# Designing a nanobody against an Hsp20/alpha crystallin family protein

The target was an Hsp20/alpha crystallin family protein from Bryobacterales, possibly a single domain of it.

Target sequence: MQEKPKQLLVLFAAAPARQEVHWRPPVDVYRTPDGWLLKFELAGVRLEDISIHRQGGRVTVSGVRRDWVLEEGYHHHLMEIAYSRFERTVELPWDPGDVNIGVEYRDGILLIRLSEMRIRG

Starting nanobody, numbered sequentially rather than by an antibody scheme: EVQLVESGGGLVQAGDSLRLSCTASGRTLSRYTAAWFRQAPGKEREFVSVIISAAGRTDYADSVRGRFSISADSAKNTVYLQMNSLKPEDTAVYYCAVPEKGTIIFNKRPEAYDHWGQGTQVTVSS

This is the structural model for those sequences.
């Protein structure tokens, strides 16, 4: 009887506490003449593994960085590079509203440009 | 909520052309990711083409590259798949799909897409 609650508590506590450590990509945010530029460092992340979500003034970049080098039998001597799930949310000082969104990805750098729409109407 | 309606499927002969349409309601399709997938009987749903307006990119499965062309018409809130030089192996149910609102993805796996149409049948006879 008592072993059930203790085992269940340990399982829940351990699992949630050790679940998915999302590494947080570094980001630079620029205020540009016509909007914003967000620059994320995502070395080793494939473009197909990147997701960008915007809601108002919040921009979230998420995905997975896969470790293609790791094999069985390797002894881990020094392990500093974060892998697996990542997530980074940038909160802009205000919601820029209806903007054009441009995306570029090169050499592990993701650029997200939010620019004022040039719409006459 | 977004609703996607595919149309333009049918029975054609090898070498013919078809244009599929995917019209959305409840959401504007422009500037975000929209994709076409297809599923032949007994096979898994496979990627056909994607348009990602924010990145200025279109992409295609190797099996259709050069024959199929994806485009969008923002005024009609519609994404098109122009299919030329059709082959019997193109026979499948074709689906359009989009991720969650406000989301841009580059992923070609069906699991990355949150909203799907009901599909339109394309049958190519010899």
């Amino acid at each position: 009887m008592q072993e059930k609650p203790k085992q269940l508590l340990v399982l829940f506590a351990a699992a949630p506490a050790r679940q998915e450590v999302h590494w947080r990509p570094p980001v630079d945010v620029y205020r540009t003449p016509d909007g914003w530029l967000l620059k994320f460092e995502l070395a080793g992340v494939r473009l197909e593994d990147i997701s960008i979500h915007r809601q108002g003034g919040r921009v979230t970049v998420s995905g997975v960085r896969r470790d293609w080098v790791l094999e069985e039998g390797y002894h881990h001597h020094l392990m500093e590079i974060a892998y697996s799930r990542f997530e980074r949310t940038v909160e802009l000082p205000w919601d820029p509203g209806d903007v054009n969104i441009g995306v570029e990805y090169r050499d592990g750098i993701l650029l997200i440009r939010l620019s004022e729409m040039r719409i006459r109407g | 909520e977004v609703q996607l309606v595919e149309s333009g499927g049918g029975l054609v002969q090898a070498g013919d052309s078809l244009r599929l349409s995917c019209t959305a309601s409840g959401r504007t399709l422009s500037r975000y990711t929209a994709a076409w997938f297809r599923q032949a009987p007994g096979k898994e749903r496979e990627f056909v083409s994607v348009i990602i307006s924010a990145a200025g990119r279109t992409d295609y499965a190797d099996s259709v590259r050069g024959r199929f062309s994806i485009s969008a018409d923002s005024a009609k809130n519609t994404v098109y798949l122009q299919m030329n030089s059709l082959k019997p192996e193109d026979t499948a149910v074709y689906y359009c799909a989009v991720p969650e609102k406000g989301t841009i993805i580059f992923n070609k796996r069906p699991e990355a897409y949150d909203h799907w149409g009901q599909g339109t049948q394309v049958t190519v006879s010899s």

All structures and binding outcomes here were predicted computationally, and none was measured.

## CDR3 and the target strand around H53

The first design made two mutations in the binder, Y32N and G102Y. In CDR1, Y32 had grazed the target's I101, while in CDR3, G102 had formed a backbone hydrogen bond with the target's R54. The takeaway was that predicted binding deteriorated sharply against the reference, meaning the best design so far, here the starting nanobody. No reliable pose emerged. Tyrosine may have crowded the paired backbones, though the two mutations could not be judged separately.

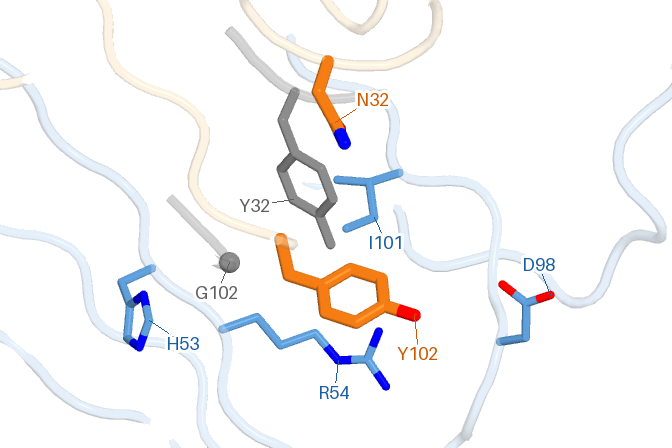
G102Y and Y32N near the target's H53, R54, D98 and I101, with old side chains in gray, new ones in orange and target residues in blue. Dashes in these pictures mark polar contacts in a single prediction; the text follows the consensus of the predictions, so the two can differ.

Next came K101H and I104W. The binder's K101 had brushed the target's H53, and I104 had shared a backbone hydrogen bond with the target's I52. With these swapped in, the nanobody ended up a much weaker predicted binder. Its position on the target was uncertain. Tryptophan can make the same backbone bond as isoleucine, but its bulk may have made the strands harder to align.

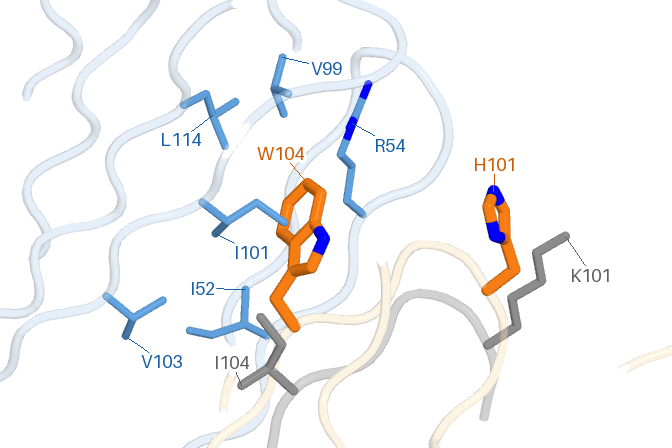
I104W and K101H, with the target's I52, R54, I101 and V103.

R31L and G102E replaced the binder's R31, which had formed a salt bridge with the target's D98, and the glycine paired with the target's R54. This design was predicted to underperform the reference by a wide margin, and it had no convincing pose. Glutamate might seem a natural partner for arginine, but the original contact ran through the backbone, where a compact, flexible residue may have mattered more than charge.

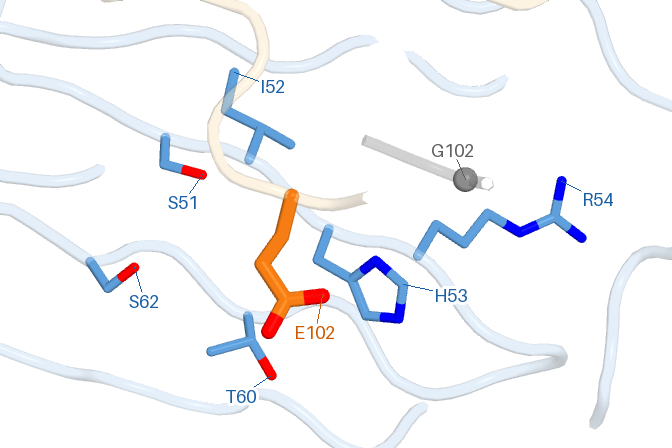
G102E near the target's H53 and R54, with the variant laid onto the earlier design's pose.

Y32E and G102A revisited the binder's light touch on the target's I101 and its backbone bond to R54. The complex was predicted to form far less readily, and no dependable arrangement was found. Alanine adds only a methyl group, so position 102 may have needed a backbone shape that glycine adopts most easily. The new charge at position 32 could also have contributed.

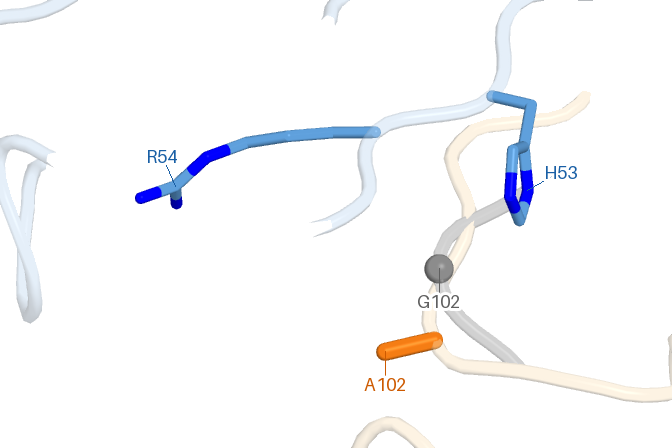
G102A beside the target's H53 and R54.

Another design combined A55G in CDR2 with I104L. A55 had just reached the target's V103, and I104 had paired with the target's I52. The verdict was a steep fall in predicted binding, with the pose left unresolved. Leucine is the same size as isoleucine but branches farther from the backbone and favors strands less. That could have loosened the pairing, while glycine could have made CDR2 floppier.

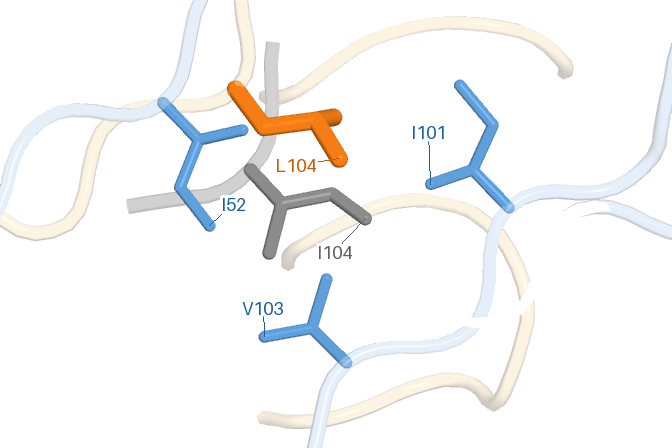
I104L among the target's I52, I101 and V103.

Y32V and G102L put aliphatic side chains at the binder positions that had skimmed the target's I101 and bonded to R54. The exchange left a far weaker binder in the prediction, without a trustworthy pose. Tyrosine, glutamate, alanine and leucine had now all fared badly at position 102. This suggested a need for glycine, although each had come with a second mutation.

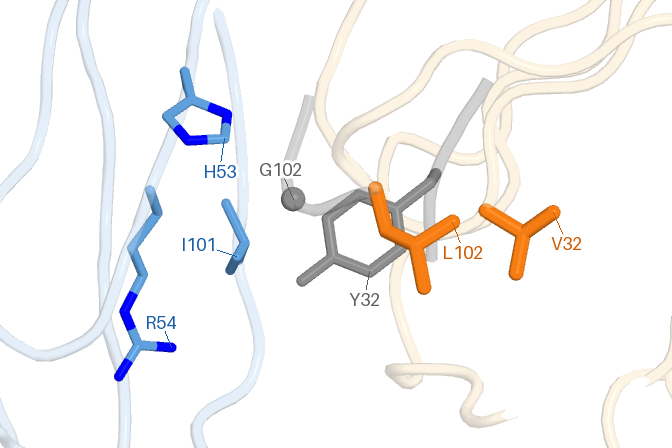
G102L and Y32V near the target's H53, R54 and I101, with the variant laid onto the earlier design's pose.

## The contacts around the target's L47, H53 and D98

F106Y and N107R lay farther along CDR3. F106 had rested against the target's L47 and V103, and N107 had hydrogen-bonded to the backbone of the target's E48. On assessment, the design fell far behind the reference in predicted binding. It could not be placed with confidence. Tyrosine may have pushed a hydroxyl into a greasy patch, and arginine may have been too long to reproduce asparagine's bond.

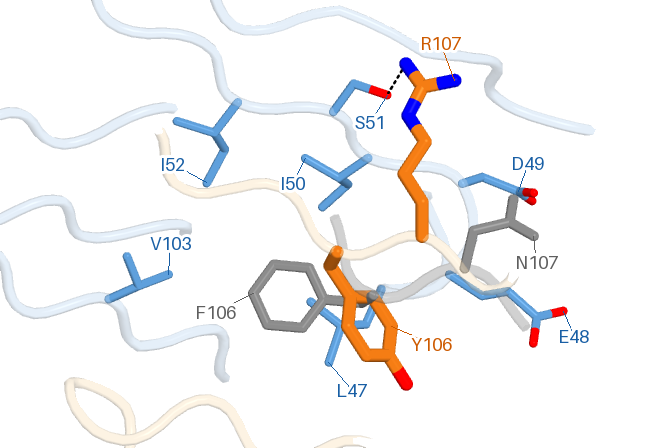
F106Y and N107R, with the target's L47, E48, D49 and V103.

Y32R and T103G changed the binder tyrosine at the edge of the target's I101 and the threonine that had hydrogen-bonded to the target's H53. With both in place, the complex was expected to form much less readily. No clear pose remained. Glycine lacks both threonine's hydroxyl and its preference for strands, either of which could have mattered, and arginine was an unlikely partner for isoleucine.

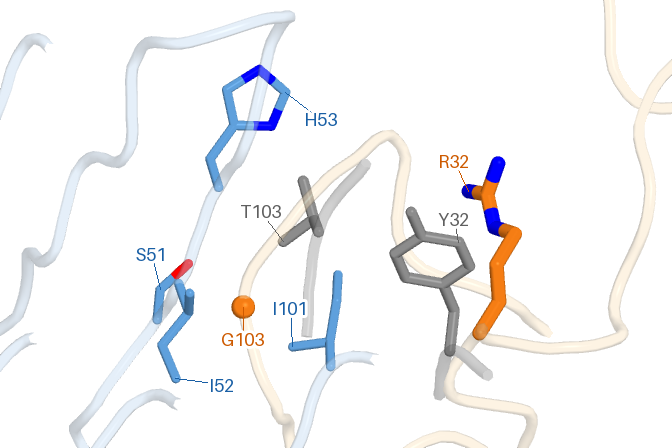
T103G and Y32R near the target's H53 and I101, with the variant laid onto the earlier design's pose.

R31S and K101E each replaced a positive side chain on the binder. R31 had held the salt bridge to the target's D98, and K101 had lightly touched the target's H53. The upshot was that predicted binding improved, and this design became the reference.

S31 made no lasting target contact, and E101 still only brushed H53. Elsewhere, the binder's R109 no longer sat close to the target's like-charged R66. Less positive charge may have suited a surface carrying R54 and R66, though neither mutation could be credited alone. The salt bridge was evidently dispensable in this combination.

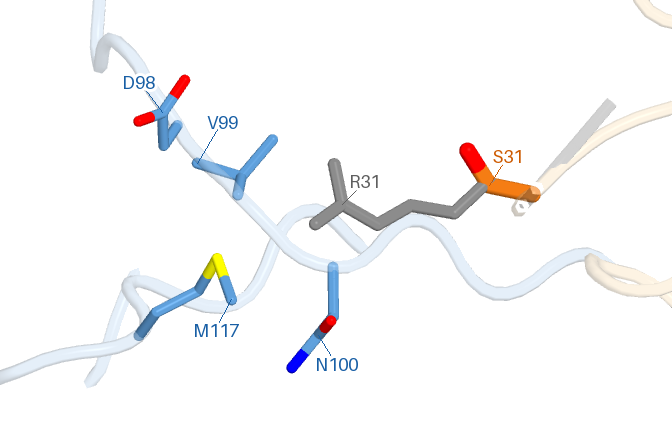
R31S, with the target's D98, V99, N100 and M117.

## CDR3 along the target's S51 to H53

On that new background came I104F and I105N. The binder's I104 had paired with the backbone of the target's I52, and I105 had leaned on the target's S51. Swapping them in produced a much weaker predicted binder.

F104 kept the backbone bond and reached the target's I101, N105 still lay against S51, and the binder's K108 met the target's E48. However, the binder's A54 lost its backbone hydrogen bond to the target's V103. The larger ring may have nudged CDR2 away, trading a well-aligned bond for less useful packing.

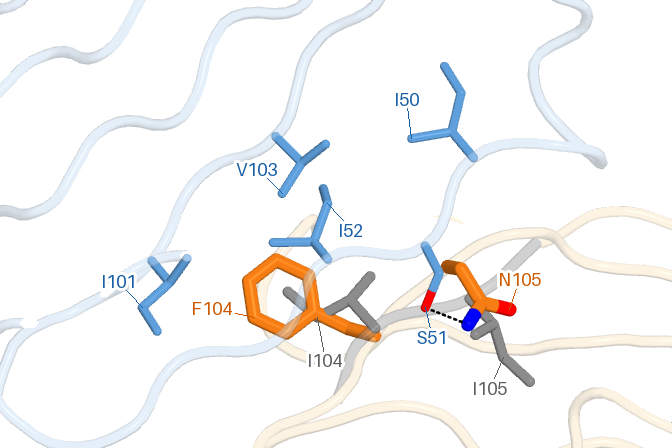
I104F and I105N, with the target's S51, I52, I101 and V103.

A34V in CDR1 and E100K in CDR3 altered two binder residues that had made no steady contact with the target. This design was predicted to outperform the reference and took its place, with R31S and K101E carried along.

K100 now lay against the target's H53, while V34 stayed out of contact. Lysine's long side chain may have added useful packing, or valine may have steadied the loops from within. The binder's R109 was again near the target's R66, so avoiding that like-charge pair was not required for a predicted gain.

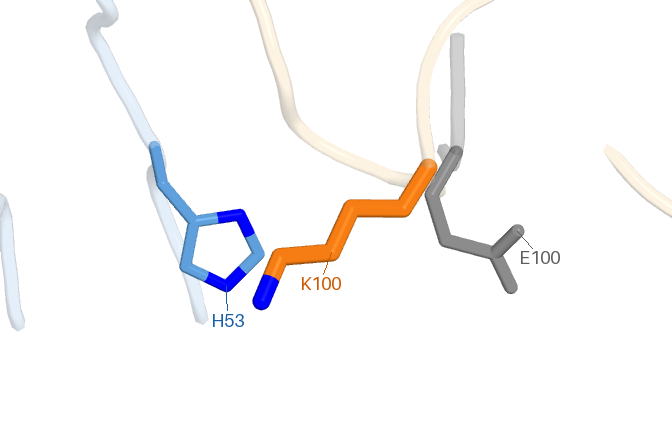
E100K beside the target's H53.

## The hydrophobic surface between the target's I52 and V103

I104W and F106A enlarged one binder side chain and shrank another. I104 had bonded to the backbone of the target's I52, and F106 had covered the target's L47. Given these mutations, the complex was predicted to form far less readily.

The pose shifted. W104 kept its backbone bond and pressed against the target's I52, R54, I101, I112 and L114, while A106 only skimmed I50 and S51. The binder's I105 left the target's S51 to pack on V103 and I52, also bonding to the latter's backbone. Meanwhile, the binder's Y32 lost its packing on the target's I101, and A54 lost its bond to V103. Tryptophan's broad new contacts apparently could not make up for the lost anchors.

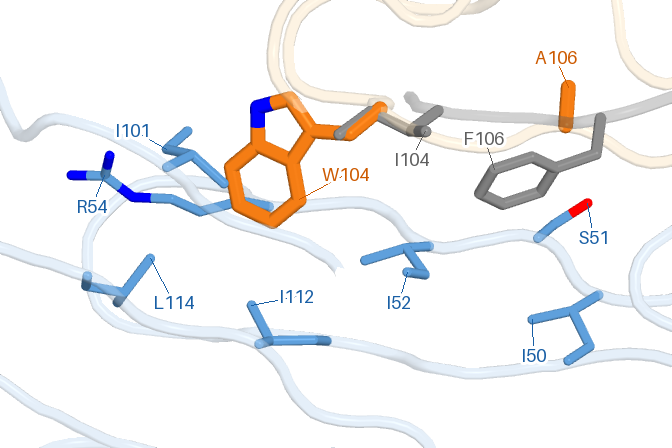
I104W and F106A, with the target's I50, S51, I52, R54, I101, I112 and L114.

Y32F and I104N followed. In the current reference, the binder's Y32 sat against the target's I101, and I104 still paired with I52. The result was a large drop in predicted binding, with no credible pose. Y32F removed only a hydroxyl, which made I104N the likelier cause: asparagine is polar and a poor strand former, an awkward match for these hydrophobic surroundings.

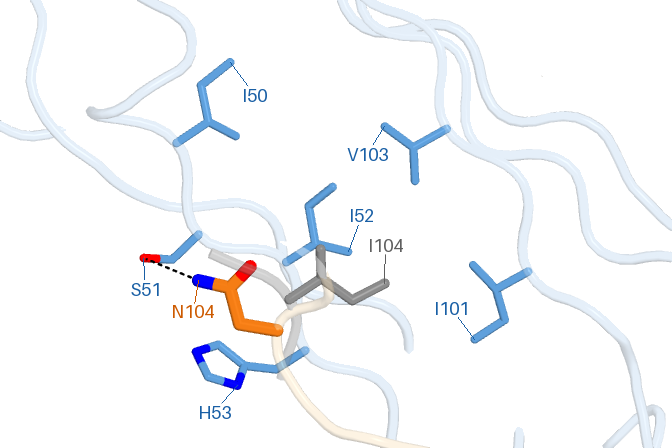
I104N among the target's I50, I52, I101 and V103.

I104L and F106W kept both binder positions hydrophobic, at the backbone pairing with the target's I52 and the packing on L47. Once they were introduced, the nanobody came out a far weaker binder in the model, lacking a well-defined pose. Leucine had now appeared in two poorly rated designs, suggesting that shape mattered at position 104 as well as greasiness. Tryptophan may also have overfilled the space beside L47.

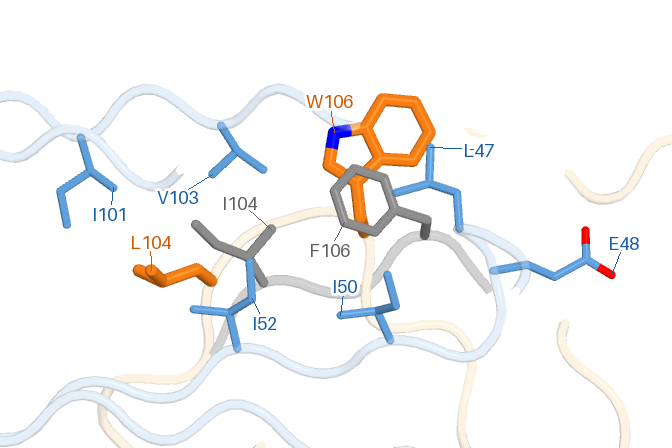
F106W and I104L near the target's L47, I52, I101 and V103.

## CDR2 and its neighbors in CDR3

The next design carried I52T and E101P. The binder's I52 had no persistent target contact, while the backbone of E101 by now hydrogen-bonded to the target's H53. Its predicted binding fell well short of the reference, and its placement was unreliable. Proline lacks a backbone NH and restricts the chain, so it may have disturbed that bond or the adjacent strand pairing. Threonine could have weakened support within CDR2.

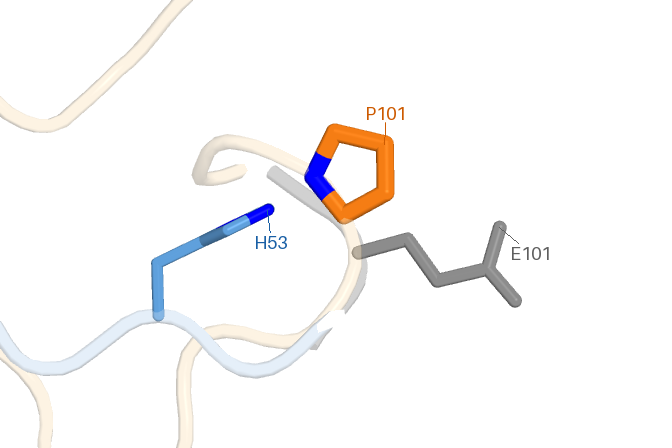
E101P beside the target's H53.

A54L came with F106Y. The binder's A54 had nestled against the target's I101 and bonded to the backbone of V103, while F106 had rested on the target's L47. After these changes, the complex was expected to form much less readily, and no firm pose was obtained. Leucine may have been too large where the backbones approached each other, although F106Y had also featured in an earlier poor result.

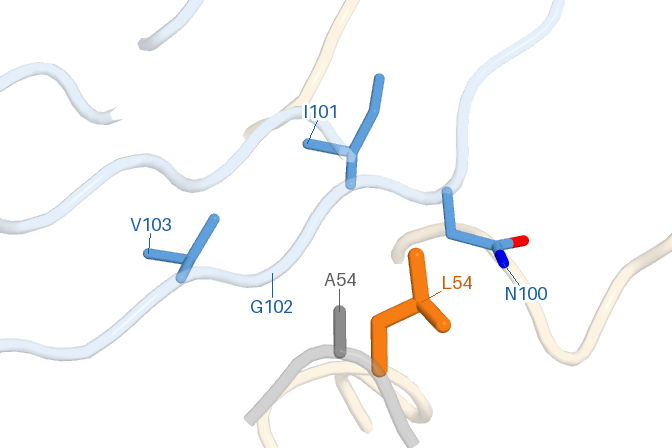
A54L, with the target's N100, I101, G102 and V103.

A54M and N107R changed that same alanine, which had contacted the target's I101 and V103, and the asparagine bonded to the backbone of the target's E48. The takeaway here was that predicted binding deteriorated greatly.

M54 had no stable contact with the target. R107 formed a salt bridge with the target's D49 in place of the E48 bond, and the binder's R109 moved clear of the target's R66. These seemingly favorable charge changes did not compensate, probably because methionine, like leucine, could not fit where alanine had.

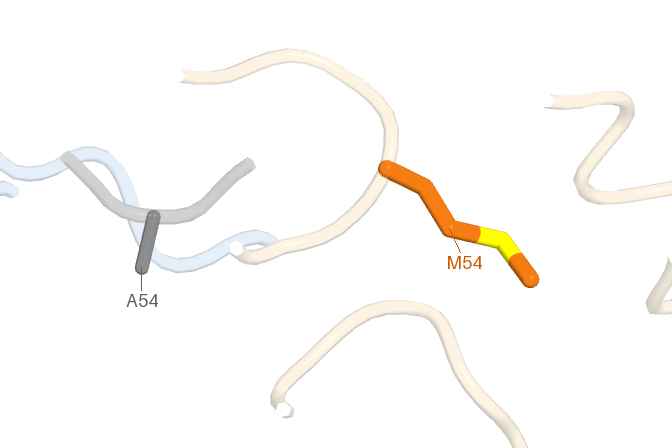
A54M, with the old binder laid onto the new pose and no target residue close enough to be drawn.

## What the target wants from a binder

The best design carried R31S, A34V, E100K and K101E. It was predicted to bind far better than the starting nanobody, with a confidently modelled interface.

Final sequence: EVQLVESGGGLVQAGDSLRLSCTASGRTLSSYTVAWFRQAPGKEREFVSVIISAAGRTDYADSVRGRFSISADSAKNTVYLQMNSLKPEDTAVYYCAVPKEGTIIFNKRPEAYDHWGQGTQVTVSS

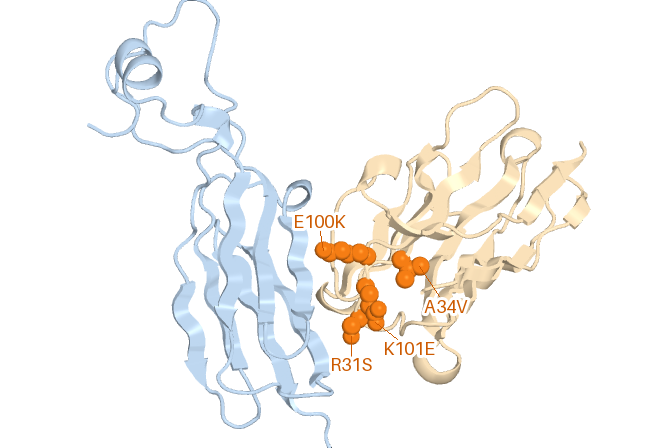
The final complex, with the target in pale blue, the binder in pale orange and side chains that differ from the start as orange spheres.

The predictions favored a CDR3 that paired with the target's strand, through the backbones of binder G102 with R54 and binder I104 with I52. Glycine appeared to suit the first position and isoleucine the second. Around them, the binder's T103 and the backbone of E101 hydrogen-bonded to the target's H53, K100 packed against it, and I105 covered the target's S51. Farther on, the predictions preferred phenylalanine at 106 against the target's L47 and a short, polar asparagine at 107 for the E48 backbone.

They also favored a small alanine at binder position 54, touching the target's I101 and bonding to V103. The binder's Y32, A55 and R57 added packing on the target's I101, V103 and L47, respectively.

The predictions argued against replacing the binder's G102, reshaping I104 or F106, enlarging A54, or putting proline at 101. Because mutations came in pairs, these remain inferences about individual positions. The predicted gains came from the margins of the interface, while extra packing or a new salt bridge did not help when the CDR2 backbone bond was lost.